# Recognising a strand and its flanking loops on thiopurine S-methyltransferase

A protein surface that mixes exposed backbone, hydrophobic side chains and charges of both signs poses a problem of matching. A binder must cover the nonpolar parts while leaving each polar group either a partner or access to water. Here the surface belonged to thiopurine S-methyltransferase from Verrucomicrobiota, and the binder was a nanobody (VHH). The structures and binding effects described, however plausible, were all predicted rather than measured.

Target sequence: MQINKERDWESFYQANELSWDYGEASPGLVDFLSSSRNEIPLGRALVPGCGRGHDARALAEAGWNVLGMDIAPSSIPMAKQLATENGLEIDFQLGDFLSEKPTIQFDLIFEHTLFCAINPNKREDYIQATKNWLKPRGQYLAVNYIITEDDGEPPFSTSAEELDIKFRPFFNLVNRWVPRSFENRQDKELMNLWSLN

Starting nanobody: ELQLVESGGGLVQAGGSLTVSCAASGRNFRYYTMGWSRQAPGKERELVAGITFLGRTKYADTVKGRFTISRDNAKNTLYLQMNSLKPEDTAMYYCAAGAGWGGRGGYPYWGQGTQVTVSG

A model of the two together, with the target as the first chain:
């Protein structure tokens, strides 16, 4: 069994090596927000692994009260600056989604390629964290990166089948679909909307 | 990349029935919202039926009650059963795969179409 080492995300910010950051929100999220507003009542949204806040800003523009969270200290001032430059008030917090104890719970959690960044041996912890941060009947919306092989580093491999095995004990699948994606990710992403039991 | 190939078109008498099918190859067929569009000569293409991953369907008013869309995710195949056909149903019928919930992210993949001609 290959032992996966923890990625030092802050070092990538210090080196300005942000290959995952396309400078804009997920196209799938943008489409979802423009077409799904009446199906998910607005409220508080958490964006764990928020990076520079592109998805957080899209949610805020759609009317959500957003908290962005990231483990990399450098991402937080960048996310705050970009929100201010766009005239948006968004709370950004340094923290580890897996280990932080929630002081409030959310109506929606949105993640974009966070599950694939988590060490696979912490995936059960990720499910538990997702439950802990959500209000009863809260929803988890994910843009999941789906690849069959990895090299022991993020992004780690996963599948719709693995997501089902891990989430269905605690969540009901509301819908799953192929989103519009950045060109180099087309057909490698699935969006999933889960409702907490 | 998803590739789509329609079949089953042909000539049919008014009042008759016909099933067209669409074979898909590539990833993620079951997670695309699938649809049938048609284009009659001199007309713009119109979406006549759609079906989501969970089986929710939608139909254009002009075909509702007469046409049935279905999918077999194990065979990567989409179907359109057309009953009570009218000369107005004469068109090239295209299979399409939609991105986003309900195809709301656009339709990036299309087949080449199959001709349905209803004689009257």
């Amino acid at each position: 069994m290959q032992i996966n080492k923890e990625r030092d995300w802050e070092s990538f910010y210090q080196a300005n090596e942000l290959s995952w950051d396309y400078g804009e929100a997920s196209p799938g999220l943008v489409d979802f927000l423009s077409s799904s507003r009446n199906e998910i009542p607005l409220g508080r949204a958490l964006v764990p692994g928020c990076g520079r806040g592109h998805d957080a800003r899209a949610l805020a523009e759609a009317g959500w009260n957003v908290l962005g969270m990231d483990i990399a200290p450098s991402s937080i001032p960048m996310a705050k600056q970009l929100a201010t430059e766009n005239g948006l008030e968004i709370d950004f917090q340094l923290g580890d989604f897996l280990s932080e104890k929630p002081t409030i719970q959310f109506d929606l959690i949105f993640e974009h390629t966070l599950f694939c960044a988590i060490n696979p041996n912490k995936r059960e912890d990720y499910i538990q964290a997702t439950k802990n941060w959500l209000k009863p009947r809260g929803q988890y919306l994910a843009v999941n990166y789906i690849i069959t092989e990895d090299d022991g580093e993020p992004p780690f491999s996963t599948s719709a089948e693995e997501l089902d095995i891990k989430f269905r004990p605690f969540f009901n699948l509301v819908n799953r679909w192929v989103p519009r994606s950045f060109e180099n990710r087309q057909d490698k992403e699935l969006m999933n909307l889960w409702s907490l039991n | 990349e998803l590739q789509l190939v329609e079949s089953g078109g042909g000539l049919v008498q008014a009042g008759g029935s016909l099933t067209v099918s669409c074979a898909a190859s590539g990833r993620n067929f079951r997670y695309y919202t699938m649809g049938w569009s048609r284009q009659a000569p001199g007309k713009e293409r119109e979406l006549v039926a759609g079906i989501t991953f969970l089986g929710r369907t939608k139909y254009a008013d002009t075909v509702k009650g007469r046409f049935t869309i279905s999918r077999d995710n194990a065979k990567n195949t989409l179907y359109l059963q057309m009953n009570s056909l009218k000369p107005e149903d004469t068109a090239m019928y295209y299979c399409a795969a939609g991105a986003g919930w309900g195809g709301r992210g656009g339709y990036p993949y299309w087949g080449q179409g199959t001709q349905v001609t209803v004689s009257g």

Residues were numbered sequentially along each chain, not by an antibody scheme. Each mutant was made from the running best, initially the starting nanobody, and compared with it.

## CDR3 beside the target strand

The edit G102Q put a glutamine in place of a CDR3 glycine that had no consistent contact with the target. It was predicted to be damaging and was set aside. The mutant could not be placed reliably on the target, so contacts offered no explanation, although the loop may have needed glycine's flexibility.

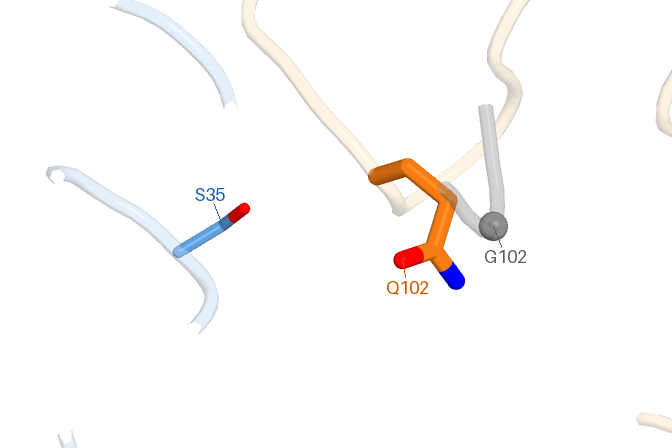
G102Q is overlaid on the earlier pose near target S35, with the old side chain gray, the new one orange and target residues blue. Only one of the repeated predictions is pictured each time, with dashes for its possible hydrogen bonds; a bond that most other predictions lack is treated as absent in the text.

A99I enlarged a CDR3 alanine that only grazed target V178, P179 and R180. This edit was also predicted to be damaging, and alanine stayed. No dependable binding geometry emerged, perhaps because a branched side chain needed more room than this stretch allowed.

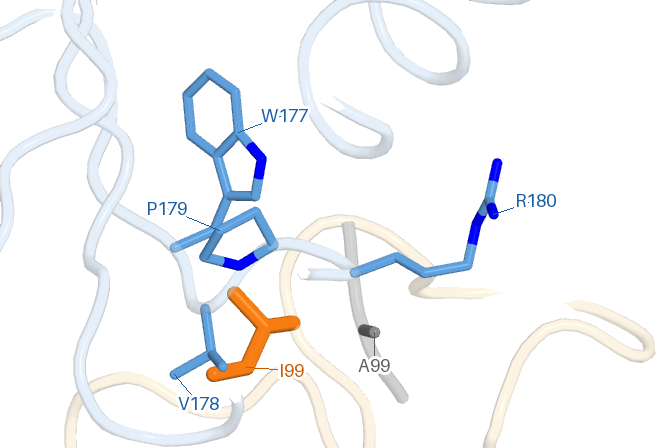
A99I is superimposed on the earlier pose beside target W177, V178, P179 and R180.

## Along the strand and its adjoining loop

In CDR2, F53T replaced a phenylalanine that lay against target R176. The change was predicted to be highly advantageous, and the mutant became the running best. T53 formed a hydrogen bond to target N175, and binder L54 settled against the same asparagine, while binder N28 lost its hydrogen bond to the backbone of target D187. A small hydroxyl-bearing side chain probably suited this polar spot and let its neighbour approach.

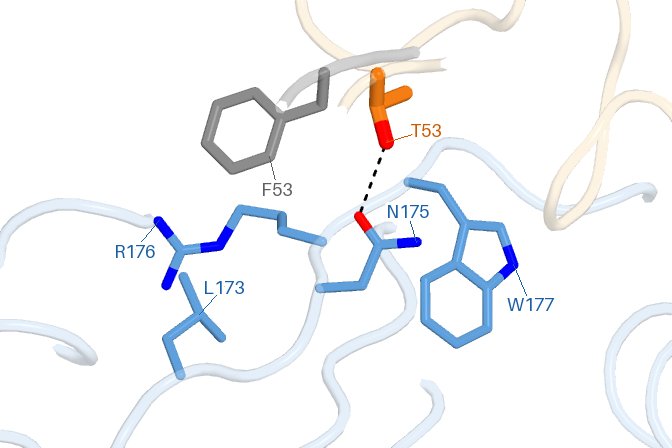
F53T is shown with target L173, N175, R176 and W177.

Y32R altered a CDR1 tyrosine that touched target V178 and hydrogen-bonded to D187. Predicted to be severely damaging, it was not kept. Arginine might in principle have paired with the aspartate, but the complex could not be modelled with confidence. The charge apparently did not compensate for a ring that offered both nonpolar surface and a positioned hydroxyl.

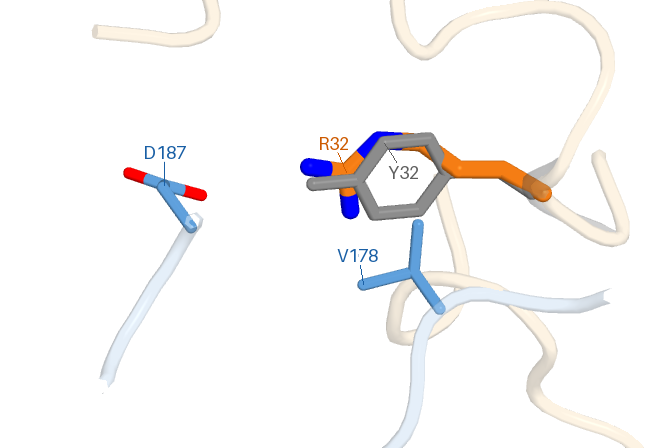
Y32R is laid over the earlier pose next to target V178 and D187.

Binder G100 shared a backbone-to-backbone hydrogen bond with target V178, and G100F gave it a large aromatic side chain. The prediction was strongly damaging, so glycine remained. The mutant's placement was uncertain. Such a bond requires two chains to approach closely, which the added ring plausibly obstructed.

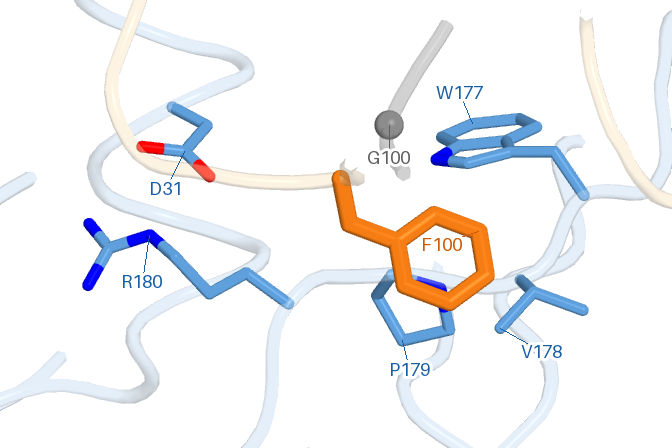
G100F is overlaid on the earlier pose among target D31, W177, V178, P179 and R180.

Y31S shortened a CDR1 tyrosine that rested on target R176, W177 and L190 and made its own main-chain hydrogen bond with V178. This too was predicted to be very damaging and was dropped. No reliable complex was obtained. Serine retained the backbone groups, which suggested that the bond was insufficient without the ring's packing.

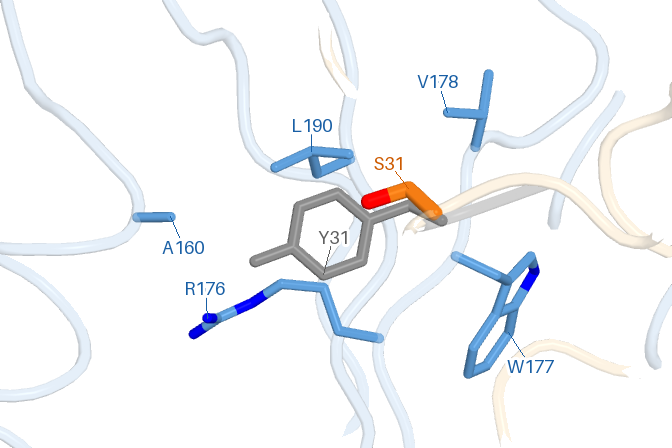
Y31S is superimposed on the earlier pose with target R176, W177, V178 and L190.

## The two flanks of the site

R104E reversed the charge of a CDR3 arginine that, in the running best, lay against target S35 and formed a salt bridge with E39. The edit was predicted to be advantageous and was carried forward with T53. E104 touched target D31 and S35, the salt bridge disappeared, and binder N28 no longer sat firmly against target V178.

These contacts did not explain the gain, particularly as the glutamate now lay beside an aspartate. Exposed salt bridges often contribute little, however, because water competes for both partners.

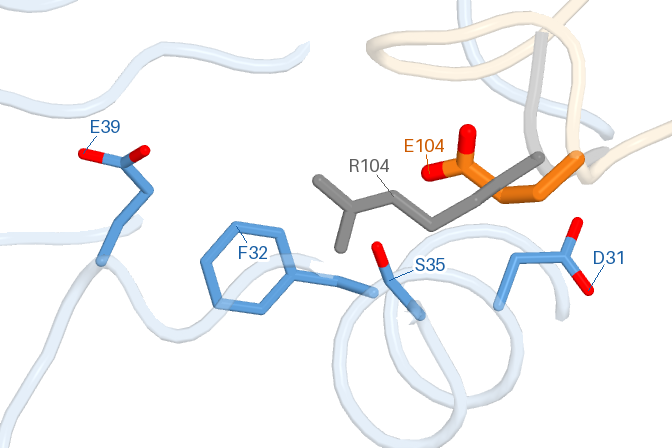
R104E appears beside target D31, F32, S35 and E39.

On the CDR1 side, N28W replaced an asparagine that by now only brushed target V178 and L190. The prediction was advantageous, and W28 joined T53 and E104 in the running best. The indole spread across target I146, V178, K188, E189 and L190. It probably helped by covering the three aliphatic residues in that group, a patch for which asparagine was too small and polar.

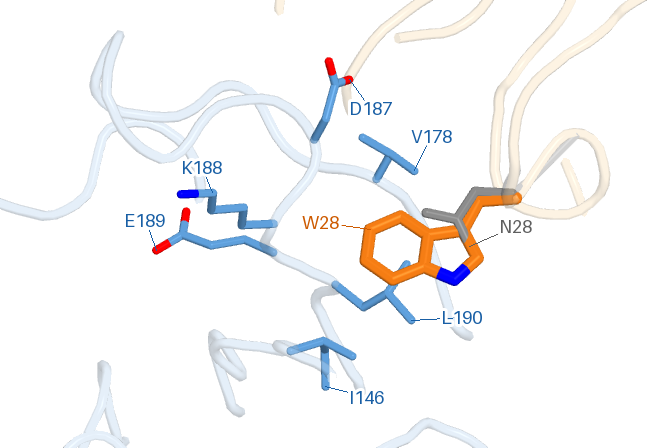
N28W is shown among target I146, V178, K188, E189 and L190.

## Polar side chains in CDR2 and CDR3

T52I exchanged a CDR2 threonine, in marginal contact with target R37, for a nonpolar residue with similar branching. It was predicted to be tolerated, with essentially no change, and the running best kept threonine. Isoleucine made no persistent contact, consistent with a position that contributed little directly.

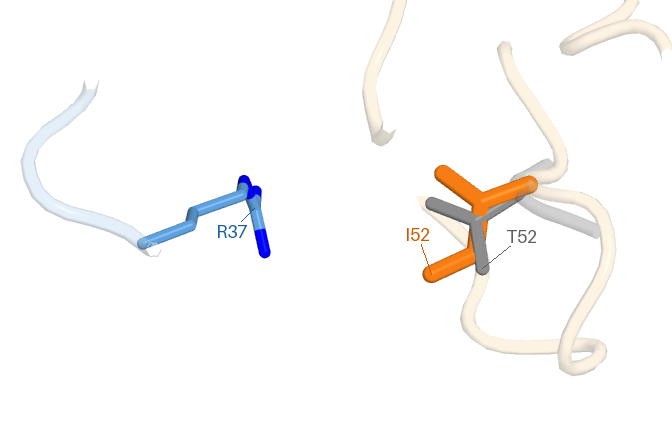
T52I is drawn with target R37.

T53F restored the original phenylalanine in place of the threonine bonded to target N175. The reversal was predicted to be strongly damaging, and T53 stayed. The ring returned to target R176, while the hydrogen bond and binder L54's contact with N175 both vanished.

CDR1 changed as well: W28 lost target V178, and Y31 lost target W177 while gaining A160. Both directions of the exchange thus favoured threonine, and the bulkier residue may have disturbed how the whole nanobody was seated.

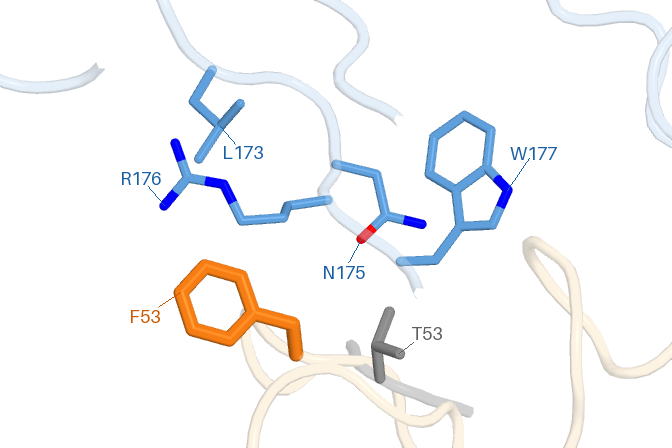
T53F is shown against target L173, N175, R176 and W177.

In CDR3, Y109N removed a tyrosine that hydrogen-bonded to target Q186 and D187. The mutant was predicted to be tolerated, about level with the running best, and was not adopted. N109 found no lasting partner, but binder E1, in the framework, gained a backbone hydrogen bond to target D187. Either that bond compensated, or the tyrosine's bonds had been worth little.

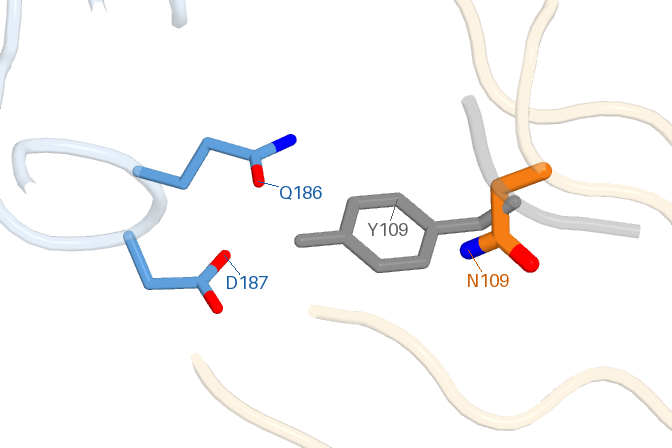
Y109N appears near target Q186 and D187.

## Aromatic side chains in CDR1 and CDR3

Y31T placed threonine where the binder's tyrosine met target R176, W177 and L190 and bonded to the V178 backbone. It was predicted to be severely damaging and was discarded. The modelling gave no trustworthy arrangement. Threonine's extra methyl group, relative to serine, was presumably no substitute for a broad ring.

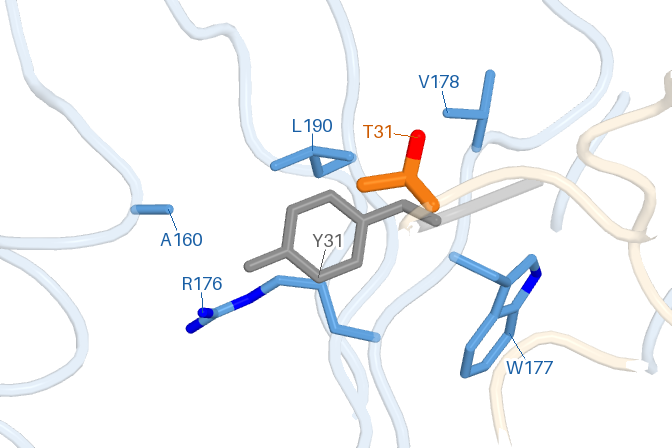
Y31T is laid over the earlier pose with target R176, W177, V178 and L190.

Y31D introduced a carboxylate at the same binder position, where the ring's neighbours included the positively charged target R176. The predicted effect was again very damaging, and tyrosine was retained. With no credible pose, there was no evidence of a salt bridge. Aspartate probably sacrificed the packing and brought a charge too close to target W177 and L190.

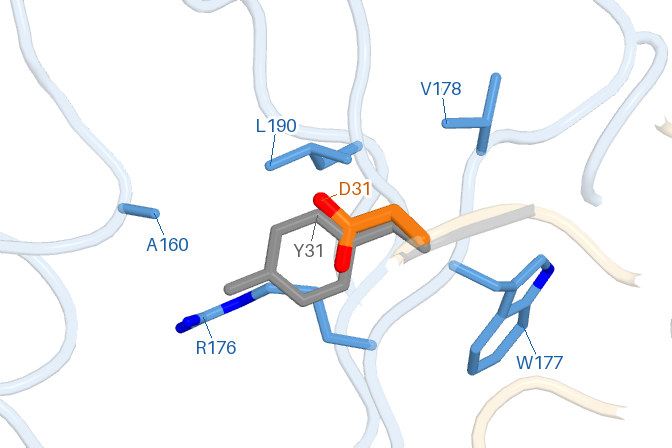
Y31D is overlaid on the earlier pose beside target R176, W177, V178 and L190.

W28F reduced the binder ring system that covered target I146, V178, K188, E189 and L190. The smaller ring was predicted to be damaging, so tryptophan stayed. F28 kept the three aliphatic partners and touched target D187, but lost K188 and E189, and binder Y109 lost its bond to D187. The indole's greater reach seemed to matter beyond aromatic character alone.

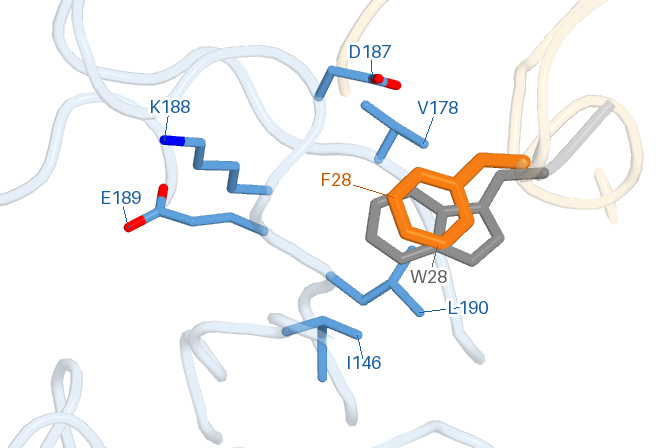
W28F is shown with target I146, V178, D187, K188, E189 and L190.

In CDR3, W101 nestled against target F32, R37, N175, W177 and L193. The edit W101F was predicted to be damaging and was not carried forward. Phenylalanine held on to R37, N175 and W177 but no longer reached F32 or L193, which likely left hydrophobic surface uncovered.

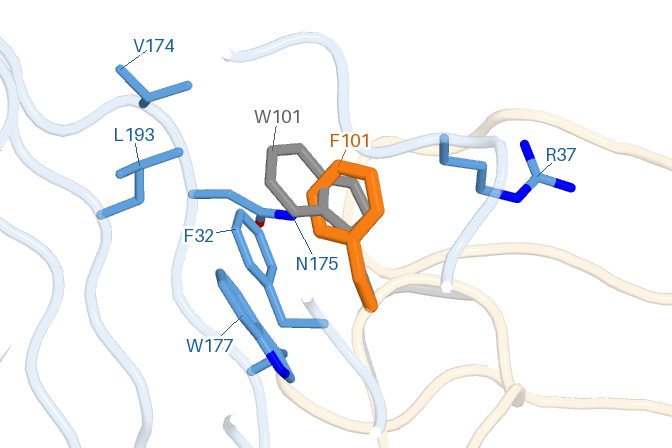
W101F appears among target F32, R37, N175, W177 and L193.

W101L put an aliphatic side chain in place of that same widely engaged tryptophan. Here the prediction was severely damaging, and W101 remained. Leucine touched only target F32 and W177. The order of tryptophan, then phenylalanine, then leucine suggested that this site rewarded a large, flat surface more than simple hydrophobicity.

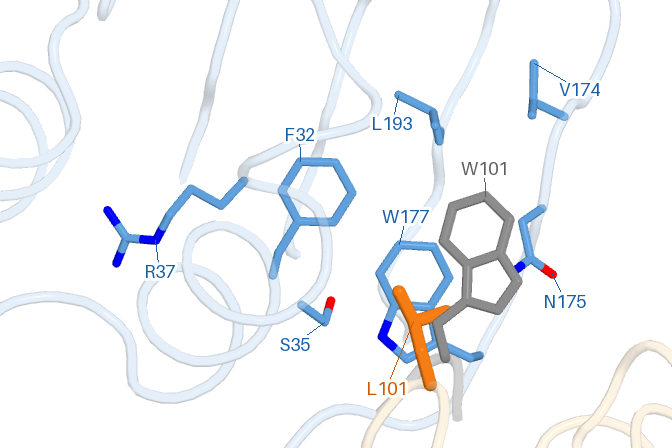
W101L is drawn with target F32, R37, N175, W177 and L193.

Y31S was made again, now alongside binder W28 and E104, removing the ring that still lay on target R176, W177 and L190. As before, it was predicted to be highly damaging and was rejected. The mutant had no well-defined position on the target, so the added packing from W28 apparently could not stand in for the tyrosine.

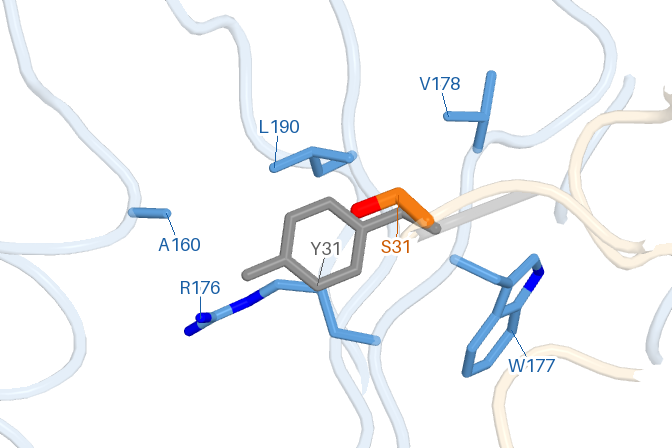
Y31S is superimposed on the earlier pose near target A160, R176, W177, V178 and L190.

## The interface as a whole

The best design overall carried N28W, F53T and R104E. Together these edits were predicted to be highly advantageous relative to the start, and the interface was modelled with confidence.

Final nanobody: ELQLVESGGGLVQAGGSLTVSCAASGRWFRYYTMGWSRQAPGKERELVAGITTLGRTKYADTVKGRFTISRDNAKNTLYLQMNSLKPEDTAMYYCAAGAGWGGEGGYPYWGQGTQVTVSG

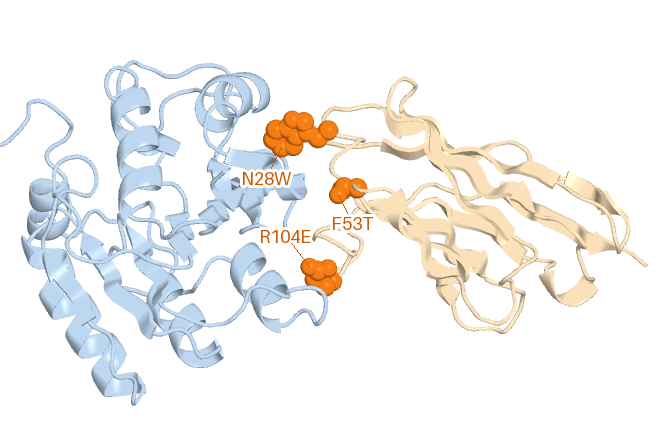
The whole final complex is shown with the target pale blue, the binder pale orange and the side chains that differ from the start as orange spheres.

The predictions favoured a binder that gripped the backbone of target V178 through the main chains of Y31 and G100 and surrounded those bonds with aromatic packing. In CDR1, that meant tyrosines at 31 and 32, with tryptophan at 28 covering target I146, V178 and L190. In CDR3, it meant tryptophan at 101, reaching target F32, W177 and L193. Binder position 53 was better served by a small hydrogen-bonding partner for target N175, and 104 by glutamate than by arginine, for reasons that remained unclear.

Binder positions 52 and 109 each accepted the one alternative tried. The changes to avoid, according to the predictions, were added bulk at 53, 99, 100 or 102, small polar or acidic residues at 31, arginine at 32, and smaller side chains in place of either interface tryptophan.